# Side-chain substitutions in a minibinder for a YQBQ-like protein

The target is a YQBQ-like domain-containing protein from Eubacteriales, possibly a single domain of it.

Target sequence: MDLILKNKYKIQLLSESVTLKDALDAIAYTMDIAIIETDDLKSIGIAKGDSIELFDYEFGSGNYAQIFSGVIWDISKNKKSKKISITGKERTVYIEESEDEYLWTEGQTAAERATIIANDWGIPIGYFEDTEIKLSKDKRKESLYSMMKKDLKETAQKDGKLYRFRMDVNLDLFELGSNIFIYELDNIMEELDEKDSLDGAVTQVKVLGKEKTNDNNSSSSKDDSDSNSSSSNNELVLSPIIGTFKKDTETYGTIQKIVQDDKVDDYSKAETKANSLFSNGEASKTINCCDDINTLHAGNTVNVYGEILCITEITHTLGSSNKMSLTVMKMEDVRRKFYSEQ

Starting minibinder sequence: GRFFEFTLLVRLPRSDDEARELFEDLVDIVRDNDDDVDVELRRIDGDDDDEYIRLTFSGDADDRDEFRRILRRLLSRLERLARRHRRDDRDR

A model of the two together, with the target as the first chain:
């Protein structure tokens, strides 16, 4: 393992710990480093914005490769212990932090829109899977990553596949679970914790019709005669209800969500929409492994006691004793938690 | 020495011809492997008509790092092979 500061200085011998963290919601790896500030390190200097890279042998290929490339984002120094805590963020962090405005036309795919963004911003494109689903028009004014995620969510909501962006050297767009090697963790896990929760559960769906109230909706239909009352009042009214649908409320109680979509204008369409939203909550597993597979990322699948599960979070602990910790979920739960609106 | 075991699944292409080719190539790698690690191949069915080859690597080594070094050589060959078949599947 080599830890390279400022594209020049090897500092791995100063490190007490190195961890890499990836999460399905984020695009950038985070690297946390605990190091000792020696006189040599003081003369080199270390500052926010400095380049920081990590090289190691990849588990699958065996190639010695860059497994993290980014910038020092946070530095915390303890002046008495001479310990420095560094958070590095993979260079894709600038996609999360930068904002722009786009006017998207109807009929584009998520991959096409991301290609436009990447070309405009000079982001090198690697493998982009065709995401196929044609998306609705929209005007966006937000972070680049927020825009890109909205398109992946709409793709999923239109019965498309689940995709994620990831950038090592080039920006890639790939389907969740498309990893060729699905590692079985059974023989390397030390801990397996299971969580079963009503978090995110939906047992009732109220489907609203098109809104009747706007700025010019003075439902003050004026009487035939002039009214002496204050005539400038705008009155807000509730949306019409197309239907209210229930599932499992006797078992789990009432947890209601509201859905409003102008394209859903009858009871049958409302029922179909509601059925896609029902959920009994989420189940996840947290797994601690006594070995590390440093090529695993969020969005890859692993095999756990015969069940193929999607990684939603992973932490790699690197150094003299390599370990990893994973949070995994069934793909259907990933779709509901990470790829639904609301 | 201590006994170590490591298992992975390789997803087969959906084309029957490509799946057969990948399986045969995997068998060739196992047949040509060093004798330090035993490799077992098994074809298994998954969800939604997916098919997999389950590879189990087992053997004696002084420690986990030695076993990992032997395993890495085999995985490198397997990954190059699987990557090659993935490109071919893209064209079909």
């Amino acid at each position: 393992m080599d830890l390279i500061l400022k594209n020049k200085y090897k500092i791995q011998l100063l490190s007490e710990s190195v961890t890499l963290k990836d999460a399905l919601d984020a695009i950038a790896y985070t690297m946390d480093i605990a190091i000792i500030e020696t006189d040599d390190l003081k003369s080199i200097g270390i500052a926010k914005g400095d380049s920081i890279e990590l090289f190691d042998y990849e588990f699958g290929s065996g190639n010695y490769a860059q497994i993290f490339s980014g910038v020092i984002w946070d530095i915390s120094k303890n002046k008495k212990s001479k310990k420095i805590s560094i958070t590095g963020k993979e260079r894709t962090v600038y996609i999360e932090e930068s904002e722009d405005e786009y006017l998207w036309t109807e009929g584009q795919t998520a991959a096409e829109r991301a290609t436009i963004i990447a070309n405009d911003w000079g982001i090198p494109i690697g493998y982009f899977e065709d995401t196929e689903i044609k998306l609705s028009k929209d005007k966006r004014k937000e972070s680049l990553y927020s825009m890109m995620k909205k398109d992946l969510k709409e793709t999923a909501q239109k019965d498309g596949k689940l995709y994620r962006f990831r950038m090592d050297v080039n920006l890639d767009l790939f389907e969740l679970g498309s990893n060729i090697f699905i590692y079985e963790l059974d023989n390397i896990m030390e801990e397996l914790d299971e969580k079963d929760s009503l978090d995110g559960a939906v047992t009732q769906v109220k489907v609203l019709g098109k809104e009747k109230t706007n700025d010019n909706n003075s439902s003050s239909s004026k009487d035939d005669s002039d009214s002496n009352s204050s005539s400038s009042n705008n009155e807000l009214v509730l949306s019409p209800i197309i239907g209210t649908f229930k599932k499992d409320t006797e078992t789990y109680g009432t947890i209601q969500k509201i859905v409003q979509d102008d394209k859903v204008d009858d009871y049958s369409k409302a029922e179909t929409k509601a059925n896609s939203l029902f959920s009994n909550g989420e189940a996840s597993k947290t797994i601690n492994c006594c070995d590390d597979i440093n090529t695993l990322h969020a969005g890859n699948t692993v095999n756990v006691y015969g069940e193929i599960l999607c990684i939603t979070e992973i932490t790699h602990t690197l150094g003299s004793s390599n370990k990893m910790s994973l949070t995994v979920m069934k793909m259907e739960d990933v779709r509901r938690k990470f790829y639904s609106e609301q | 020495g201590r006994f170590f075991e490591f298992t992975l699944l390789v997803r087969l292409p959906r084309s029957d011809d490509e799946a057969r080719e990948l399986f045969e190539d995997l068998v060739d790698i196992v047949r040509d492997n060093d004798d330090d690690v035993d490799v077992e191949l098994r074809r298994i069915d998954g969800d939604d008509d997916d098919e997999y080859i389950r590879l189990t690597f087992s053997g004696d080594a002084d420690d986990r790092d030695e076993f990992r070094r032997i395993l890495r050589r085999l995985l490198s060959r397997l990954e190059r092979l699987a990557r090659r078949h993935r490109r071919d599947d893209r064209d079909r």

All structures and binding effects described here are computed predictions, and none has been measured.

## 1. Mutant E79Y

E79Y is predicted to tighten the binder's hold on the target relative to the baseline, meaning the best design so far, here the starting sequence. In the binder's second helix, E79 forms a hydrogen bond to the backbone of target S61 and lies against S61 and F181. Tyrosine gives up that bond but keeps both neighbors and also reaches target G60 and I180. An aromatic ring plausibly suits this largely nonpolar surface better than a carboxylate, which is costly to bury.

Elsewhere, binder R90 meets target Y127, while binder R72 and L78 draw back from target G62 and F181, respectively. E79Y is carried into the new baseline.

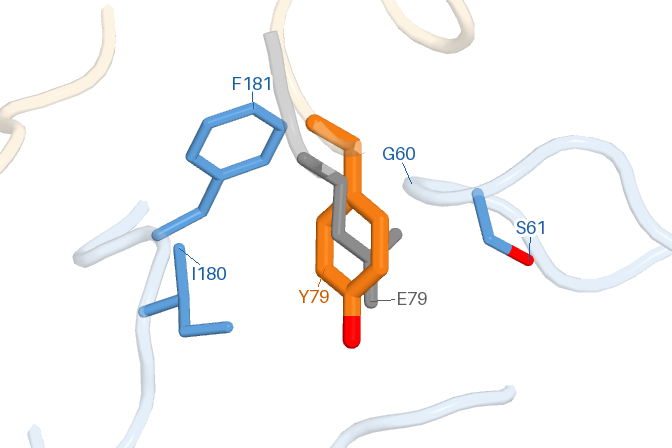
E79Y beside target G60, S61, I180 and F181, with the old side chain in gray, the new one in orange and the target residues in blue. Only one of the repeated predictions is pictured each time, with dashes for its possible hydrogen bonds; some don't hold up in repeat predictions, and the text doesn't count them.

## 2. Mutant L78W/Y79I

Compared with the baseline, L78W and Y79I together produce much looser predicted binding. Both sit in the second helix. Tryptophan rests against target F181, which L78 only grazes, while isoleucine at 79 retains target G60 and F181 but no longer reaches S61 or I180.

Binder S76, R83 and R86 also lose contacts with target S61, I180 and S178, respectively. New interactions, including a backbone hydrogen bond between binder R11 and target I180, evidently fail to compensate. The smaller residue at 79 may cover too little surface, or the bulky tryptophan may displace the helix; this mutant cannot separate the two. Neither is retained.

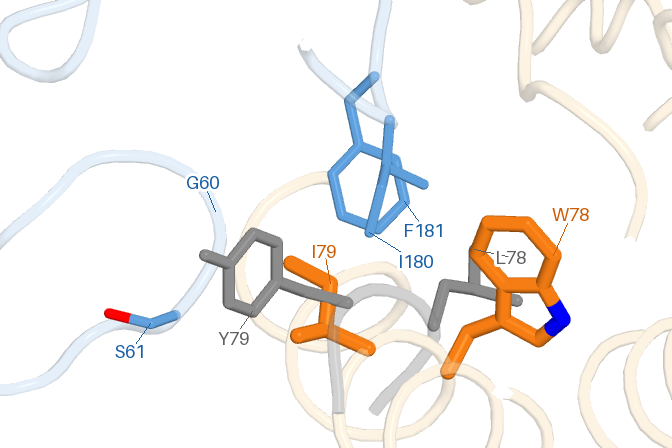
Y79I and L78W, shown with target G60, S61, I180 and F181.

## 3. Mutant R54F/L75I

In terms of binding the target, R54F with L75I presumably makes the binder inferior to the baseline. R54, in the binder's third strand, forms a salt bridge with target E184, whereas phenylalanine merely brushes E184 and N303. In the second helix, isoleucine at 75 exchanges leucine's contact with target F59 for contacts with G60 and F181. Binder L9 also loses its packing against target I182 and I308.

Phenylalanine offers the acidic E184 no complementary charge, and β-branched isoleucine is less suited to a helix than leucine. Either could contribute, and the baseline stays as it is.

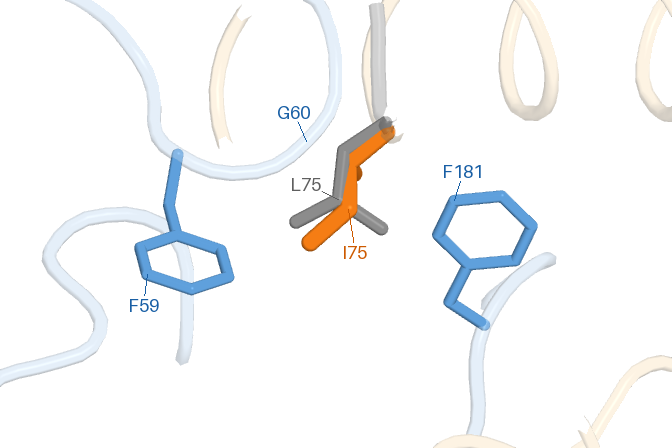
L75I, shown with target F59, G60 and F181.

## 4. Mutant L8W/R72W

Against the target, L8W combined with R72W makes for a far worse binder in the prediction. In the binder's first strand, tryptophan at 8 meets the same target residues as leucine, F181 and Y183. In the second helix, tryptophan at 72 lies against target Y57 and G62, where arginine only skims G62.

Binder R64 gains a salt bridge to target D291 and binder L75 reaches target G60, but binder Y79 loses G60 and S61. The large rings may crowd the interface and shift the helix, although neither can be blamed individually. Both are discarded.

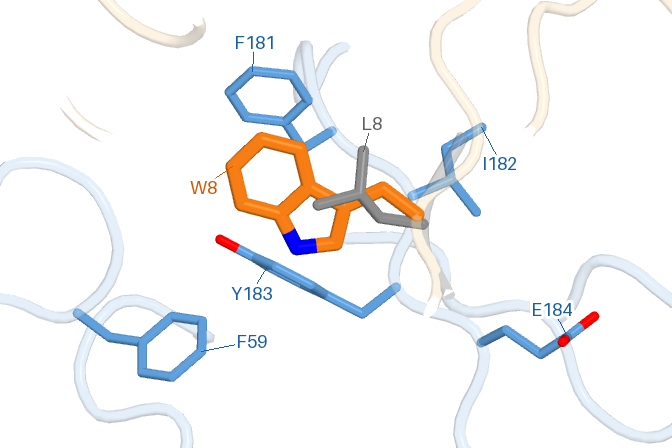
L8W, shown with target F59, F181, I182, Y183 and E184.

## 5. Mutant L75R

With L75R in place, predicted binding is much weaker than for the baseline. Arginine preserves leucine's contact with target F59 and adds a hydrogen bond to its backbone, so the contacts alone do not explain the decline. A likely cost is placing a long, charged side chain beside an aromatic surface with no salt bridge to offset the loss of surrounding water. Leucine is kept.

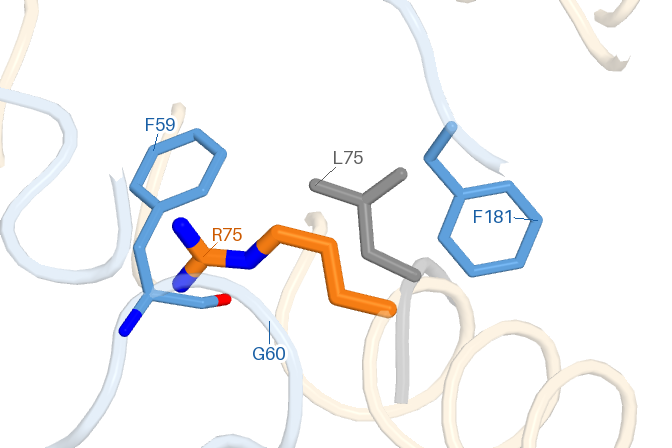
L75R, shown with target F59, G60 and F181.

## 6. Mutant R72H

The computed effect of R72H on binding is neutral. Whereas arginine is only marginally in contact with target G62, histidine settles against F59, G60 and G62 and forms a hydrogen bond to the G60 backbone. Binder L75 also gains target G60 and F181.

In exchange, binder Y79 loses target G60 and S61, and the hydrogen bond from binder S76 to S61 gives way to simple packing. Contacts along this loop appear to be redistributed without net benefit, and R72 remains.

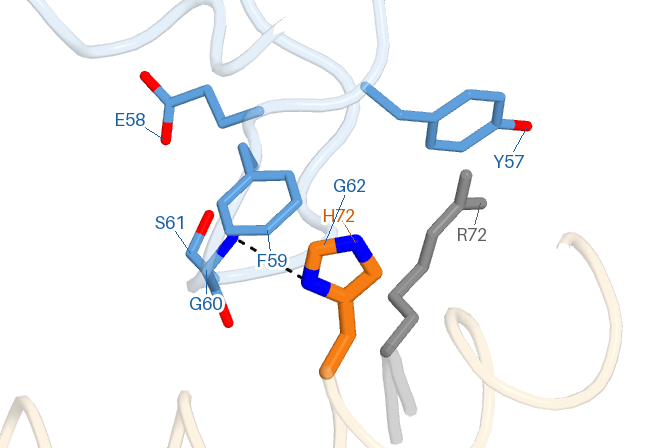
R72H, shown with the target segment from Y57 to G62.

## 7. Mutant L75G

L75G leaves the modelled hold on the target far looser than that of the baseline. Without a side chain, position 75 loses target F59 and has only faint contact with G60 and F181. Farther along the helix, binder R86 and R90 release target S178 and Y127, although binder R64 and R72 gain contacts with target D291 and G62.

Glycine probably leaves a gap at the interface and destabilizes the helix. Since arginine also fares badly, the position seems to need some bulk without a charge. The substitution is dropped.

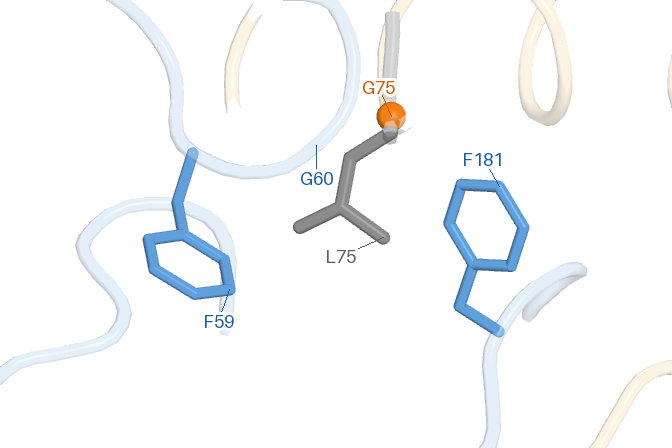
L75G, shown with target F59, G60 and F181.

## 8. Mutant F6H/Y79F

F6H and Y79F, when compared with the baseline, are predicted to produce looser binding. F6, in the binder's first strand, nestles among target F59, Y183 and I293. Histidine keeps F59 and I293, trades Y183 for I188 and forms a hydrogen bond to D291. Phenylalanine at 79 touches the same target residues as tyrosine.

Binder L9 and R11 lose contacts with target I308 and G177, while binder R72 gains target Y57. A polar ring in the hydrophobic site around position 6 is a plausible cause, but a role for the missing tyrosine hydroxyl cannot be excluded. Neither substitution is kept.

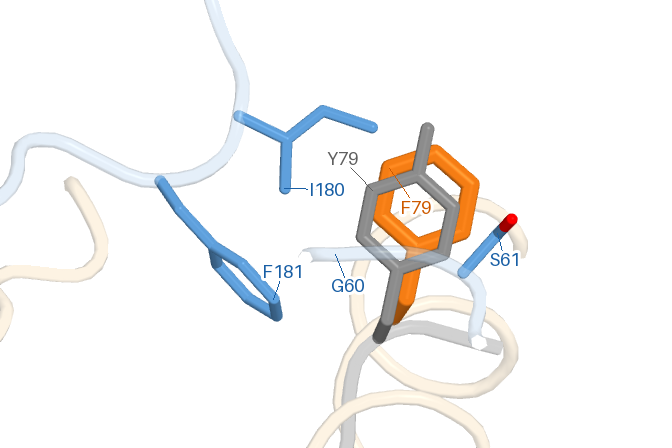
Y79F, shown with target G60, S61, I180 and F181.

## 9. Mutant L9Y/D65R

L9Y together with D65R presumably makes the binder superior to the baseline in binding the target. In the first strand, tyrosine at 9 preserves the backbone hydrogen bonding to target I182 and the contact with N303. It gives up leucine's packing against I182 and I308 but forms a hydrogen bond to E184. Binder R54 loses its salt bridge to E184, which suggests that this bridge is dispensable, at least with tyrosine present.

In the second helix, D65 has no persistent partner, and arginine only just reaches target S320. The gain may come from the tyrosine's hydrogen bond, from reversing a negative charge near target D291 and D292, or from both. Both substitutions join E79Y in the baseline.

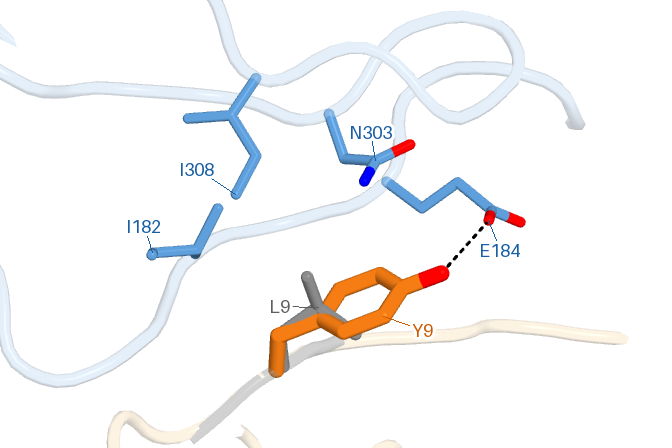
L9Y, shown with target I182, E184, N303 and I308.

## 10. Mutant L75Q

L75Q makes for an essentially unchanged binder in the prediction. Glutamine replaces leucine's packing against target F59 with light contacts to F59, G60, F181 and Y183. Binder R90 gains a hydrogen bond to target Y127, while binder R64 and R83 lose contacts with target N187 and I180.

Position 75 therefore need not be strictly hydrophobic. Glutamine is uncharged, close to leucine in size and comfortable in a helix, which may explain why it is tolerated where arginine and glycine, on the earlier baseline, are not. With no advantage shown, leucine stays.

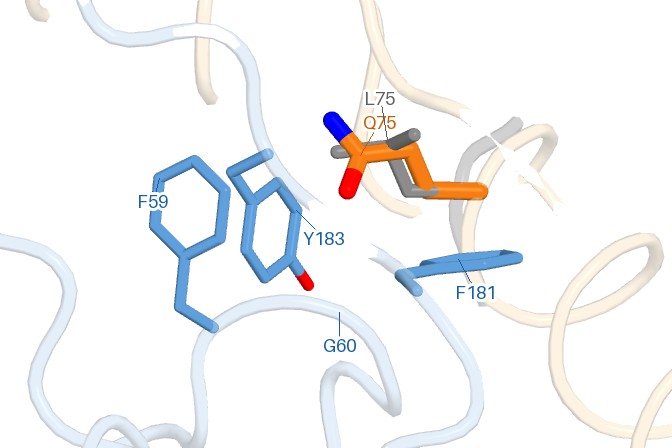
L75Q, shown with target F59, G60, F181 and Y183.

## 11. Mutant R11Q

With R11Q in place, computed binding is about the same as for the baseline. R11, in the first strand, forms a hydrogen bond to the backbone of target G177, whereas glutamine makes no lasting contact. That bond seems to contribute little, perhaps because water can readily replace it. The baseline retains R11.

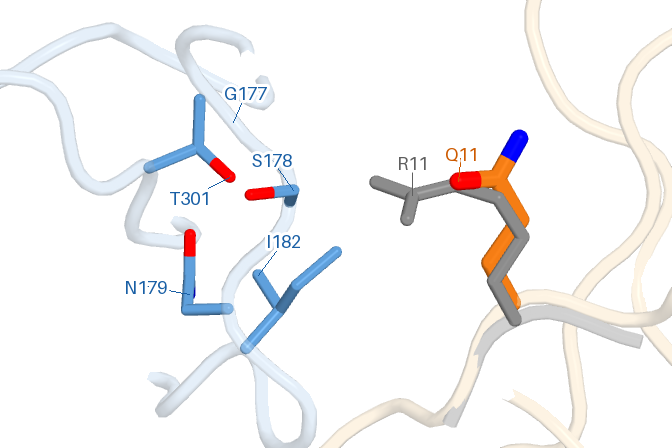
R11Q, shown with target G177, S178, N179, I182 and T301.

## 12. Mutant R65K

The predicted effect of R65K on binding is neutral. Lysine loses arginine's slight contact with target S320 and finds no other stable partner, so that contact is unlikely to explain the earlier gain from L9Y/D65R. Because both residues are positive, the value of the charge itself remains untested. Arginine is retained.

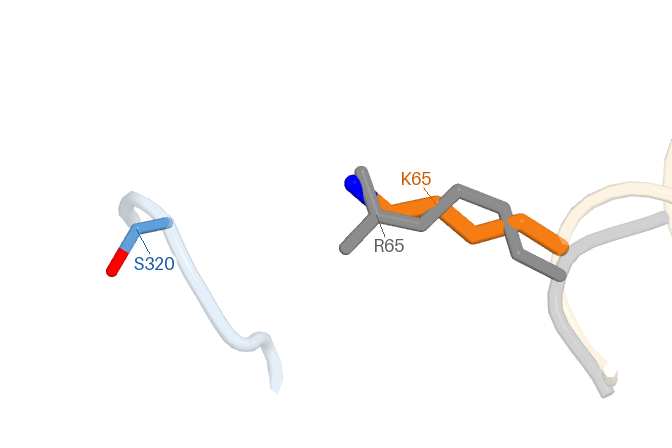
R65K, shown with target S320.

## 13. Mutant R68H/L75Q

R68H with L75Q is expected to leave the hold on the target much as it is in the baseline. R68, in the second helix, lies against target F59, forms a salt bridge with D291 and donates a hydrogen bond to the D292 backbone. Histidine keeps only the F59 contact, while glutamine at 75 shifts from F59 to F181.

Since L75Q alone is neutral, the polar interactions of R68 appear expendable in this setting. Its packing against F59 survives, so the importance of that contact is unresolved. Neither substitution is adopted.

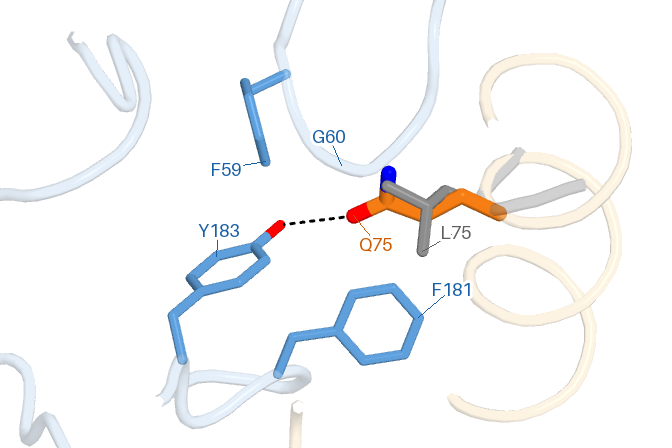
L75Q in the double mutant, shown with target F59, G60, F181 and Y183.

## 14. Mutant R86Q

Compared with the baseline, R86Q produces equivalent predicted binding. Late in the second helix, R86 forms a hydrogen bond to the backbone of target S178 and leans on I180; glutamine approaches both only loosely. As at position 11, an arginine's bond to this target loop seems to add little. The baseline is unchanged.

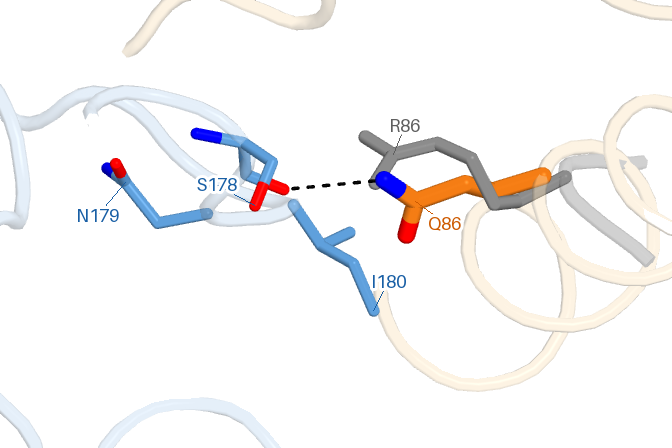
R86Q, shown with target S178, N179 and I180.

## What the predictions favor

The best design overall carries L9Y, D65R and E79Y. It is predicted to bind far better than the starting design, and its interface is modelled with confidence.

Final sequence: GRFFEFTLYVRLPRSDDEARELFEDLVDIVRDNDDDVDVELRRIDGDDDDEYIRLTFSGDADDRREFRRILRRLLSRLYRLARRHRRDDRDR

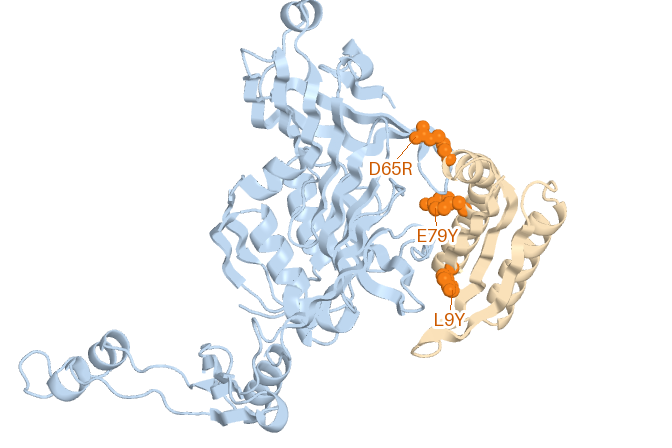
The final complex, with the target in pale blue, the binder in pale orange and the side chains that differ from the start as orange spheres.

The predictions favor a binder whose first strand pairs with the target's backbone, through binder T7 and Y9 at target E184 and I182. Hydrophobic side chains at binder positions 6, 8 and 10 cover target F59, F181 and Y183, and binder Y52 covers target I182 and I308. Tyrosine at 9, bonded to target E184, is favored together with a positive residue at 65, though their contributions are not separated.

On the second helix, the clearest preferences are tyrosine at 79, spanning target G60, S61, I180 and F181, and a medium-sized, uncharged residue such as leucine or glutamine at 75. The arginines at 11, 68, 72 and 86 each tolerate the polar replacement described above.

The predictions argue against glycine or arginine at 75. They also disfavor the pairs L78W/Y79I, L8W/R72W, R54F/L75I and F6H/Y79F, which suggests caution about adding tryptophan bulk, shrinking residue 79 or making residue 6 polar. Additional contacts alone do not reliably improve predicted binding to this target.